Target, a nuclear transport factor 2 family protein from Streptomyces: MDSTGTEGIQGRPATRGAKEVVLRYFDALVAGDRDAIRDSWAEEGSCWYGGDLPISGTWQGRDQVINGFLATAFAHLDPDREVGARVTNIFGEDEQVSVEWDSWGTGRTGRAYRQKNTAIFTVRNGAIVSMREYADTQHWERALVADRG

Starting binder, a 92-residue minibinder: SYFFGFFGGVTEESLDEAFEEVLKKIGGDSEKDKKDLEELLELMKRLVELIEKYEKEPSPSYDLEREINALLKEIFGRFPKYTEIFEEVLEQ

This is the structural model for those sequences.
């Protein structure tokens, strides 16, 4: 039996492993643990954010993900106010993991940011190789972009 | 803040101080390596300038944000190996 026949109803060990990688990544993000965040990503990993926001489009390679995408996202939040996220749903198939989560903070605009998010991750060899994120981009812009509020 | 990423605690002065050690670490006998690193250094200094402006501005413009994002993509898309070495040197 080739490896394609090892799937089960509850999820294969590879799928459980992929979900564990993604959950650890969210824990690292909540903790602000840059080393753990970086270790979650494959060197060639990429992410994409929908819409036409400062964080939107493709960020290719772990360095762009960390130093571009995540840095840009955190640059729009007040660092002196609470920032958080909570996974509300997670499921996977093969190497892909779908996550829903709530995230919150205060924009440096002073406006409340309260977002419901979803993303699809692909995990290979214990690391994230891609992520595509979808959220209410209208809310993101109104809460976090100073000249659009 | 942008200080979450690579540029936390980084200044134009610290980049200048790190340049020669970075050149040494890449084995930089070639004039091409030196020219690439000089280009990268110029881009990083420009980016530090813009990030400092962003962080001090209560209402930074969307144009400023887009310029920062373009530099981030250029720096970390074109020069990832060199930026890793700069990060190592700067973290001492």
């Amino acid at each position: 039996m080739d490896s394609t026949g090892t799937e089960g109803i509850q999820g294969r060990p590879a799928t459980r492993g992929a979900k564990e990688v993604v959950l650890r990544y969210f824990d690292a993000l909540v903790a602000g643990d840059r080393d753990a965040i970086r270790d979650s990503w494959a060197e060639e990993g990429s992410c994409w954010y929908g819409g036409d926001l400062p964080i939107s489009g493709t960020w290719q390679g772990r360095d762009q993900v960390i130093n571009g995408f995540l840095a840009t996202a955190f640059a729009h939040l007040d660092p002196d106010r609470e920032v958080g996220a909570r996974v509300t749903n997670i499921f996977g198939e093969d190497e892909q993991v779908s996550v829903e989560w709530d995230s919150w903070g205060t924009g440096r605009t002073g406006r409340a940011y309260r977002q419901k998010n979803t993303a699809i991750f692909t995990v290979r060899n214990g690391a994230i190789v891609s992520m595509r994120e979808y959220a209410d981009t209208q809310h993101w812009e109104r809460a976090l972009v100073a000249d659009r509020g | 803040s942008y200080f979450f990423g690579f540029f936390g605690g980084v200044t134009e002065e610290s980049l200048d101080e790190a340049f020669e050690e970075v050149l040494k670490k890449i084995g930089g006998d070639s004039e091409k390596d030196k020219k690439d690193l000089e280009e990268l250094l110029e881009l990083m200094k420009r980016l530090v300038e813009l990030i400092e402006k962003y962080e001090k501005e209560p209402s930074p413009s969307y144009d400023l944000e887009r310029e920062i994002n373009a530099l981030l993509k250029e720096i970390f898309g074109r020069f990832p190996k060199y930026t890793e070495i700069f990060e190592e040197v700067l973290e001492q």

The site spans a helical stretch of the target from Asp63 to His76, the segment from Asp52 to Trp59, and nearby Arg34, Arg108, Val145 and Arg148. The binder lays its aromatic N-terminal loop against the target's Arg34, Leu70, Ala71, Phe74 and Ala75. The binder's Tyr54, in helix 2, meets target Ala75 and Arg108, while its helix 3 runs from target Pro54 past Trp59 to Gln64.

All structures and outcomes here are computed predictions, untested by experiment. Each trial is compared with the baseline, the best design so far.

## Trial 1: Position 3

With tyrosine in place of the binder's Phe3, predicted binding is impaired. Neither ring holds a steady contact with the target, but the neighboring loop residues suffer: Ser1 loses its backbone hydrogen bond to target Phe74, Tyr2 leaves target Ala71, and Phe4 loses its backbone bond to target Arg34. The added hydroxyl may act by shifting the loop.

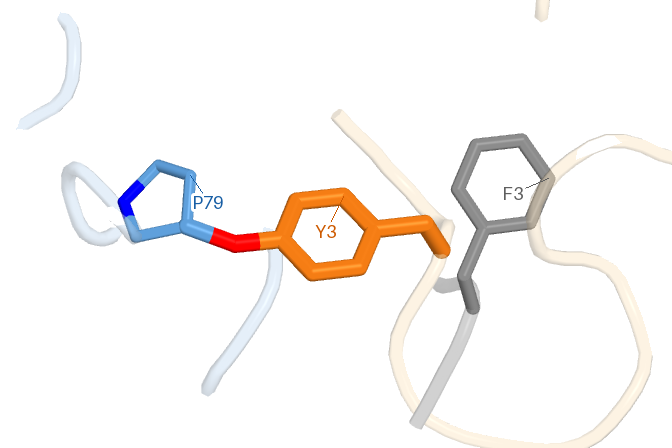
Tyrosine in place of Phe3 near target Pro79, with the old side chain gray, the new one orange and the target blue. In every panel, a dashed line is a polar contact in that particular model; the text follows the consensus of the predictions, so the two can differ.

## Trial 2: Position 77

Proline in place of the binder's Gly77 draws a verdict of large predicted loss. The glycine, in helix 3, only grazes target Gln64, and the variant cannot be placed confidently on the target. Proline lacks the amide hydrogen that a helix uses for bonding, so it probably distorts the support for neighboring Lys73 and Phe76.

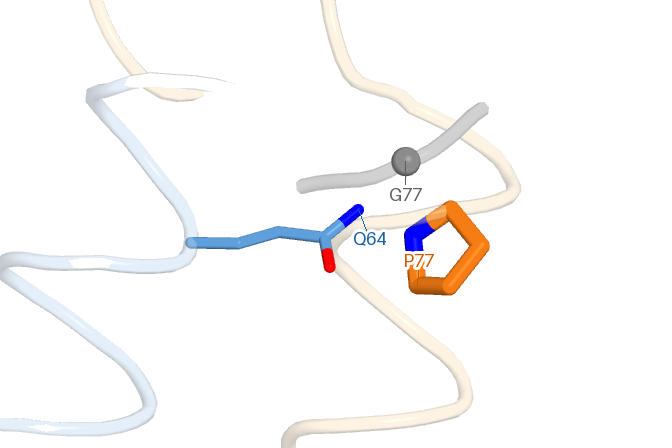
Proline in place of Gly77, with target Gln64.

## Trial 3: Positions 2, 4 and 66

Methionines in place of the binder's Tyr2 and Phe4, with lysine in place of Arg66, seem to hurt predicted binding. Lys66 keeps the salt bridge to target Asp52. Met2 retains target Ala75 but gives up Ala71 and Thr72, and Met4 loses the phenylalanine's whole patch of target Arg34, Ile37, Leu70, Ala71 and Phe74. Flexible chains may cover this largely nonpolar surface less well than rings, though no single edit can be blamed.

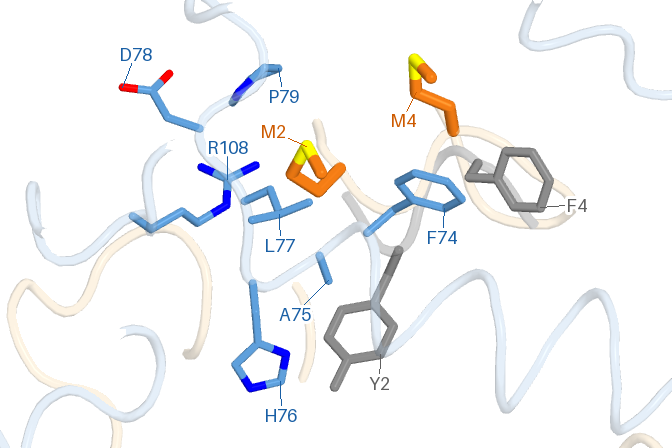
Methionines in place of Tyr2 and Phe4, with target residues including Phe74, Ala75, Pro79 and Arg108.

## Trial 4: Position 6

The variant with leucine in place of the binder's Phe6 is predicted to be impaired. Leucine still rests against target Asn67, but the backbone hydrogen bond to it disappears. The binder's Ser1 also loses its bond to target Phe74, and Phe4 lets go of target Arg34. A new hydrogen bond from binder Glu87 to target Asn67 apparently does not compensate.

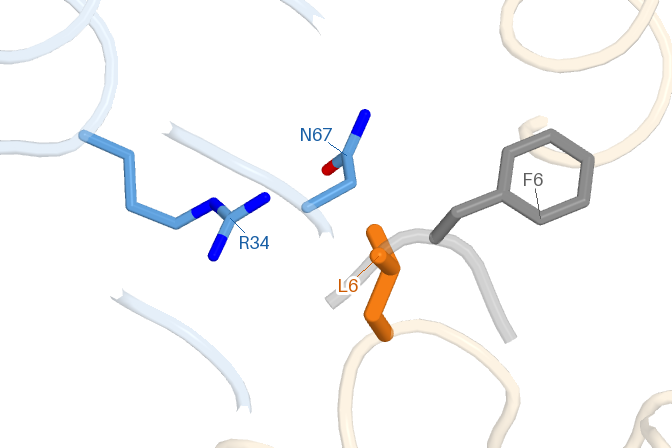
Leucine in place of Phe6 near target Arg34 and Asn67, with the old binder laid onto the new pose.

## Trial 5: Position 73

For glutamate in place of the binder's Lys73, the computed verdict is a large loss. The lysine, in helix 3, lies against target Trp59 and Gln64, and the variant has no reliable pose. A long, positively charged chain suits the face of a tryptophan ring. A shorter, negative one probably does not, especially with target Asp63 nearby.

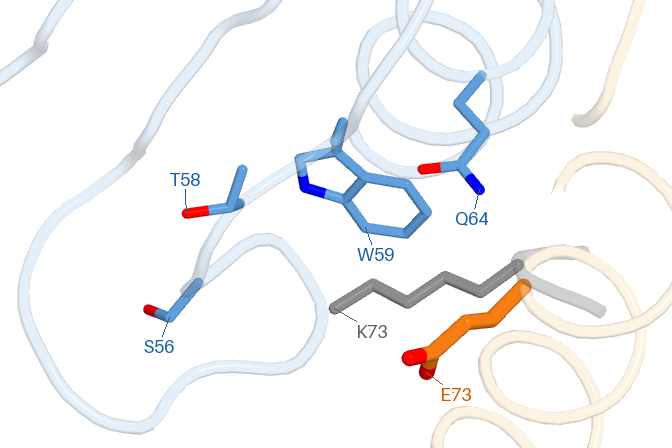
Glutamate in place of Lys73, laid onto the earlier pose, with target Ser56, Thr58, Trp59 and Gln64.

## Trial 6: Positions 6, 62 and 69

Serines in place of the binder's Phe6 and Asn69, with tryptophan in place of Tyr62, seem neutral for predicted binding. Ser6 leaves target Asn67, and Ser69 only brushes target Pro54 and Trp59. Trp62 loses the hydrogen bonds to target Asp52 and Asp147, but keeps Pro54, Val145 and Arg148 and adds Leu53. The larger ring may offset the losses, or each edit may matter little.

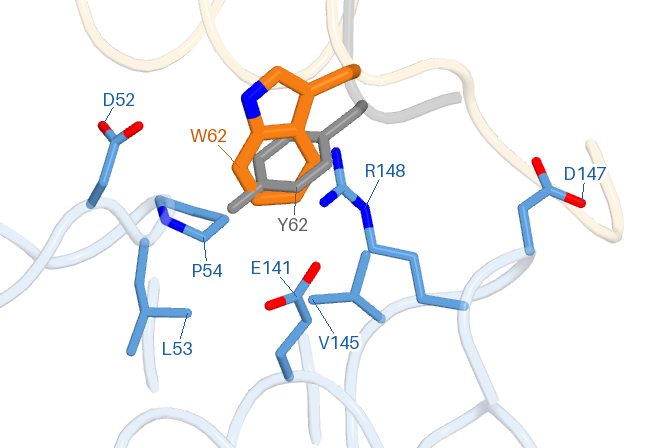
Tryptophan in place of Tyr62, with target residues including Asp52, Leu53, Pro54, Val145 and Arg148.

## Trial 7: Positions 62, 76 and 87

With leucine in place of the binder's Tyr62, asparagine in place of Phe76 and aspartate in place of Glu87, predicted binding is severely impaired. No dependable pose remains to inspect. In the baseline, Tyr62 covers target Pro54 and Val145, Phe76 lies across target Asp63, Gln64 and Asn67, and Glu87 pairs with target Arg34. All three side chains shrink at once, so the cause is unresolved.

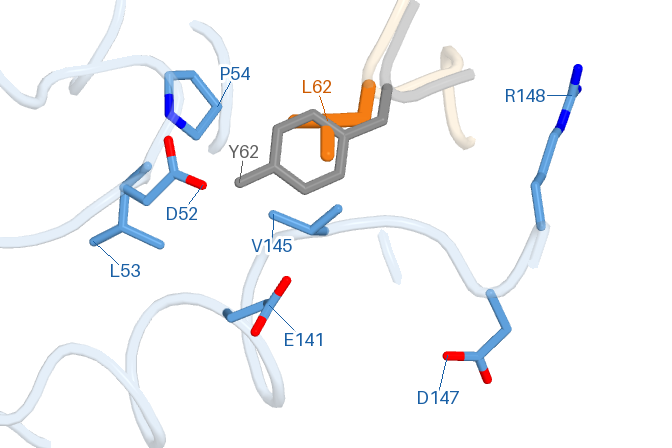
Leucine in place of Tyr62, with target residues including Asp52, Pro54, Val145 and Arg148.

## Trial 8: Position 62

Leucine in place of the binder's Tyr62, on its own, earns a neutral predicted verdict. It keeps only the contact with target Arg148, and the salt bridge from binder Arg66 to target Asp52 also goes. These contacts thus appear dispensable. The loss in trial 7 probably involves the edits at 76 or 87, separately or in combination with others.

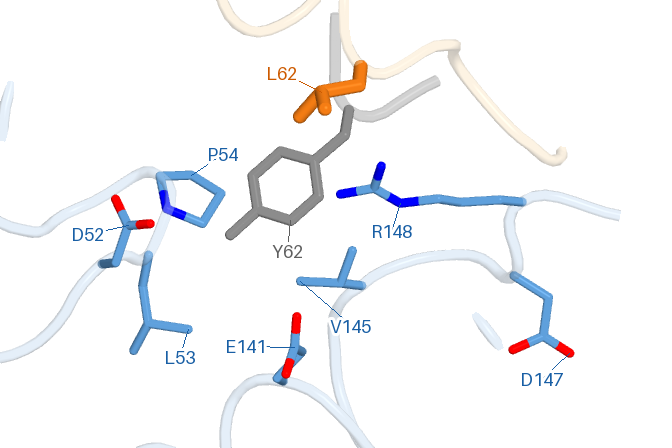
Leucine alone in place of Tyr62, with target residues including Asp52, Pro54, Val145 and Arg148.

## Trial 9: Position 55

Aspartate in place of the binder's Glu55 seems to help predicted binding. Both acids, in helix 2, make only glancing contact with target Arg108, so local contacts do not explain the gain. The N-terminal loop does rearrange: Tyr2 trades target Ala71 and Thr72 for Pro79 and Arg108, and Phe3 settles on target Ala75. Asp55 enters the baseline.

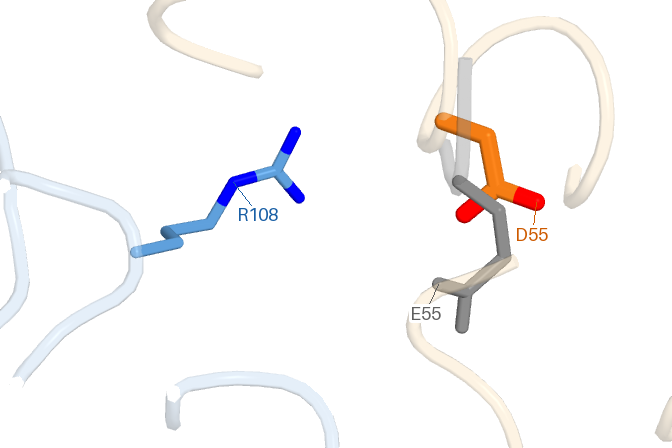
Aspartate in place of Glu55, with target Arg108.

## Trial 10: Position 4

The variant with methionine in place of the binder's Phe4 is impaired in predicted binding. In this baseline the ring rests on target Pro79, which methionine scarcely reaches. The binder's Tyr54 also loses its packing and hydrogen bond with target Ala75. The edit now stands alone, supporting the inference that a ring serves better here than a flexible chain.

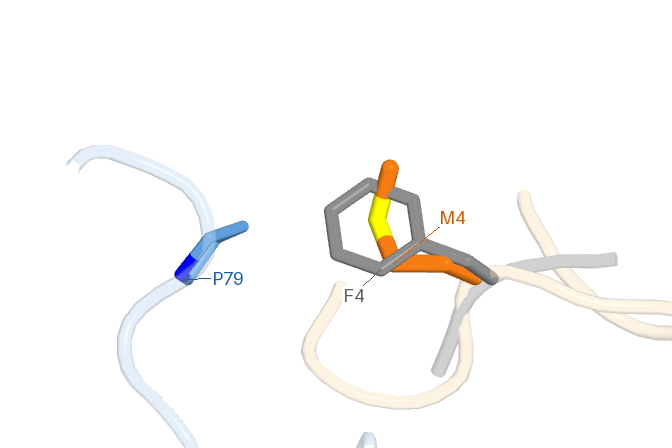
Methionine in place of Phe4, with target Pro79.

## Trial 11: Position 8

For alanine in place of the binder's Gly8, the verdict is a predicted gain. Neither residue has a lasting target contact, but the loop shifts again. Ser1 forms a backbone hydrogen bond with target Ala75, Tyr2 returns to target Ala71, and Phe3 moves to target Phe74. Alanine restricts the backbone more than glycine and may steady the loop. Ala8 joins Asp55 in the baseline.

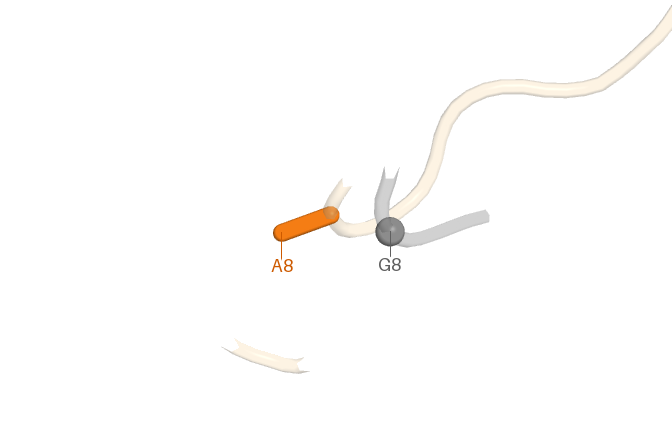
Alanine in place of Gly8, with no target residue close enough to draw.

## Trial 12: Position 2

Leucine in place of the binder's Tyr2 seems to hurt predicted binding badly. Tyrosine covers target Ala71 and Ala75, whereas leucine finds no steady partner, and loop residues 1, 3 and 4 each lose a contact. Small alanines leave a shallow surface that probably suits a broad ring better than a branched chain.

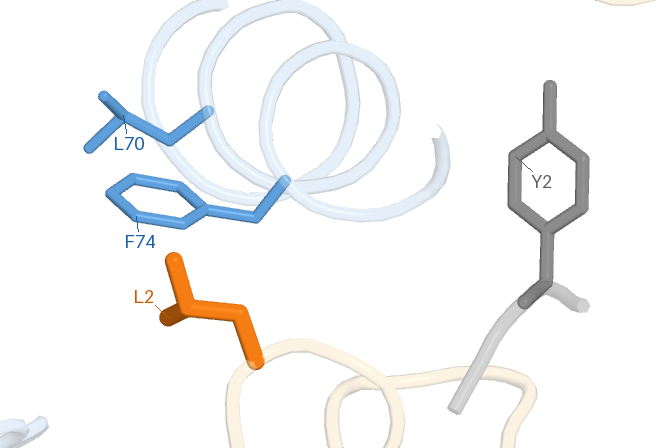
Leucine in place of Tyr2 near target Leu70 and Phe74, with the old binder laid onto the new pose.

## Trial 13: Position 1

With leucine in place of the binder's Ser1, predicted binding is greatly impaired. The backbone hydrogen bond to target Ala75 dwindles to a slight touch, and the binder's Tyr54 loses hydrogen bonds to target Ala75 and Arg108. Although serine bonds through its backbone, a bulky replacement may keep that backbone from approaching.

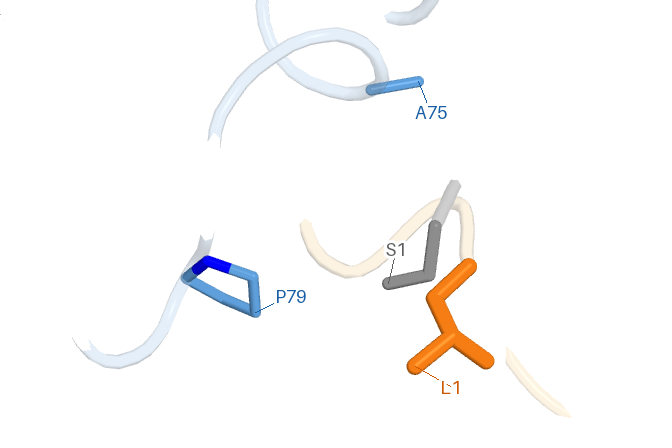
Leucine in place of Ser1, with target Ala75 and Pro79.

## Trial 14: Positions 57, 65 and 80

Aspartate in place of the binder's Glu57, threonine in place of Glu65 and tyrosine in place of Pro80 bring a verdict of large predicted loss. The variant's placement is uncertain. In the baseline, Glu57 bonds through its backbone to target Arg108, Glu65 meets target Pro54 and His76, and Pro80 grazes target Asp63. Branched threonine may strain helix 3, or removing proline may alter helix 4, but the effects cannot be separated.

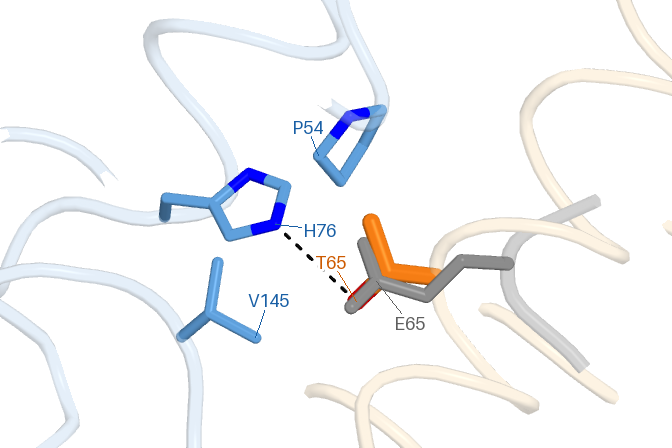
Threonine in place of Glu65, with target Pro54, His76 and Val145.

## Trial 15: Positions 57, 65 and 69

Methionine in place of the binder's Glu57, with serines in place of Glu65 and Asn69, seems to help predicted binding. Met57 preserves the backbone bond to target Arg108. Ser65 still touches target Pro54 and bonds to His76. Ser69 keeps target Trp59 and the bond to Pro54's backbone, losing one to Thr72. The binder's Tyr2 swings back to target Pro79 and Arg108. Shedding two negative charges may suit this acidic target, though no edit earns individual credit. All three are carried forward.

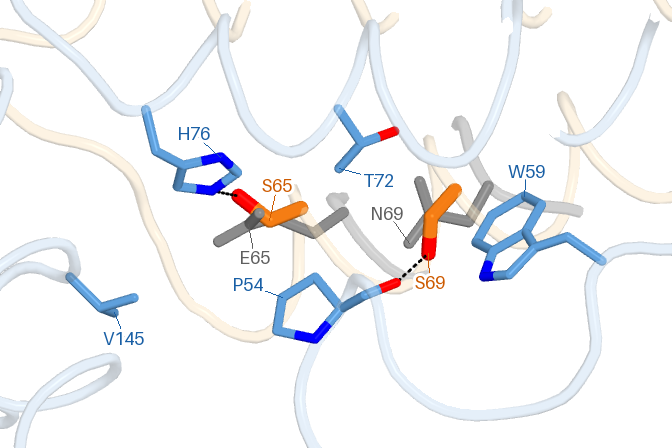
Serines in place of Glu65 and Asn69, with target Pro54, Trp59, Thr72, His76 and Val145.

## What the target favors

The best design carries Ala8, Asp55, Met57, Ser65 and Ser69. Its modelled interface is confident, and it is predicted to bind far better than the starting binder.

Final binder: SYFFGFFAGVTEESLDEAFEEVLKKIGGDSEKDKKDLEELLELMKRLVELIEKYDKMPSPSYDLSREISALLKEIFGRFPKYTEIFEEVLEQ

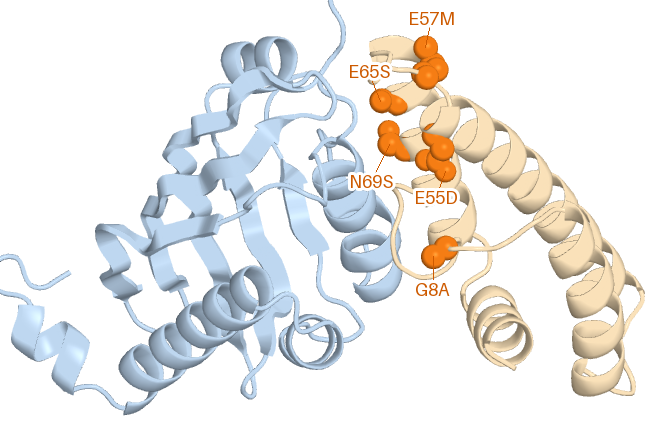
The final complex, with the target pale blue, the binder pale orange and the changed side chains as orange spheres.

The predictions favor an aromatic N-terminal loop, with binder Tyr2, Phe3 and Phe4 covering the target from Leu70 to Pro79. They also favor retaining Phe6, a small residue at position 1, and alanine over glycine at 8. The binder's Tyr54, never edited, holds target Ala75 and Arg108, and aspartate is preferred next to it at 55.

Along the binder's helix 3, the predictions favor lysine at 73 against target Trp59. Small hydrogen-bonding side chains suffice at 65 and 69, at least alongside Met57. Position 62 tolerates leucine and, with other edits, tryptophan. Phe76 is prudent to keep, although its role is never isolated. The clearest things to avoid are leucine at 1 or 2, methionine at 4, glutamate at 73 and proline at 77.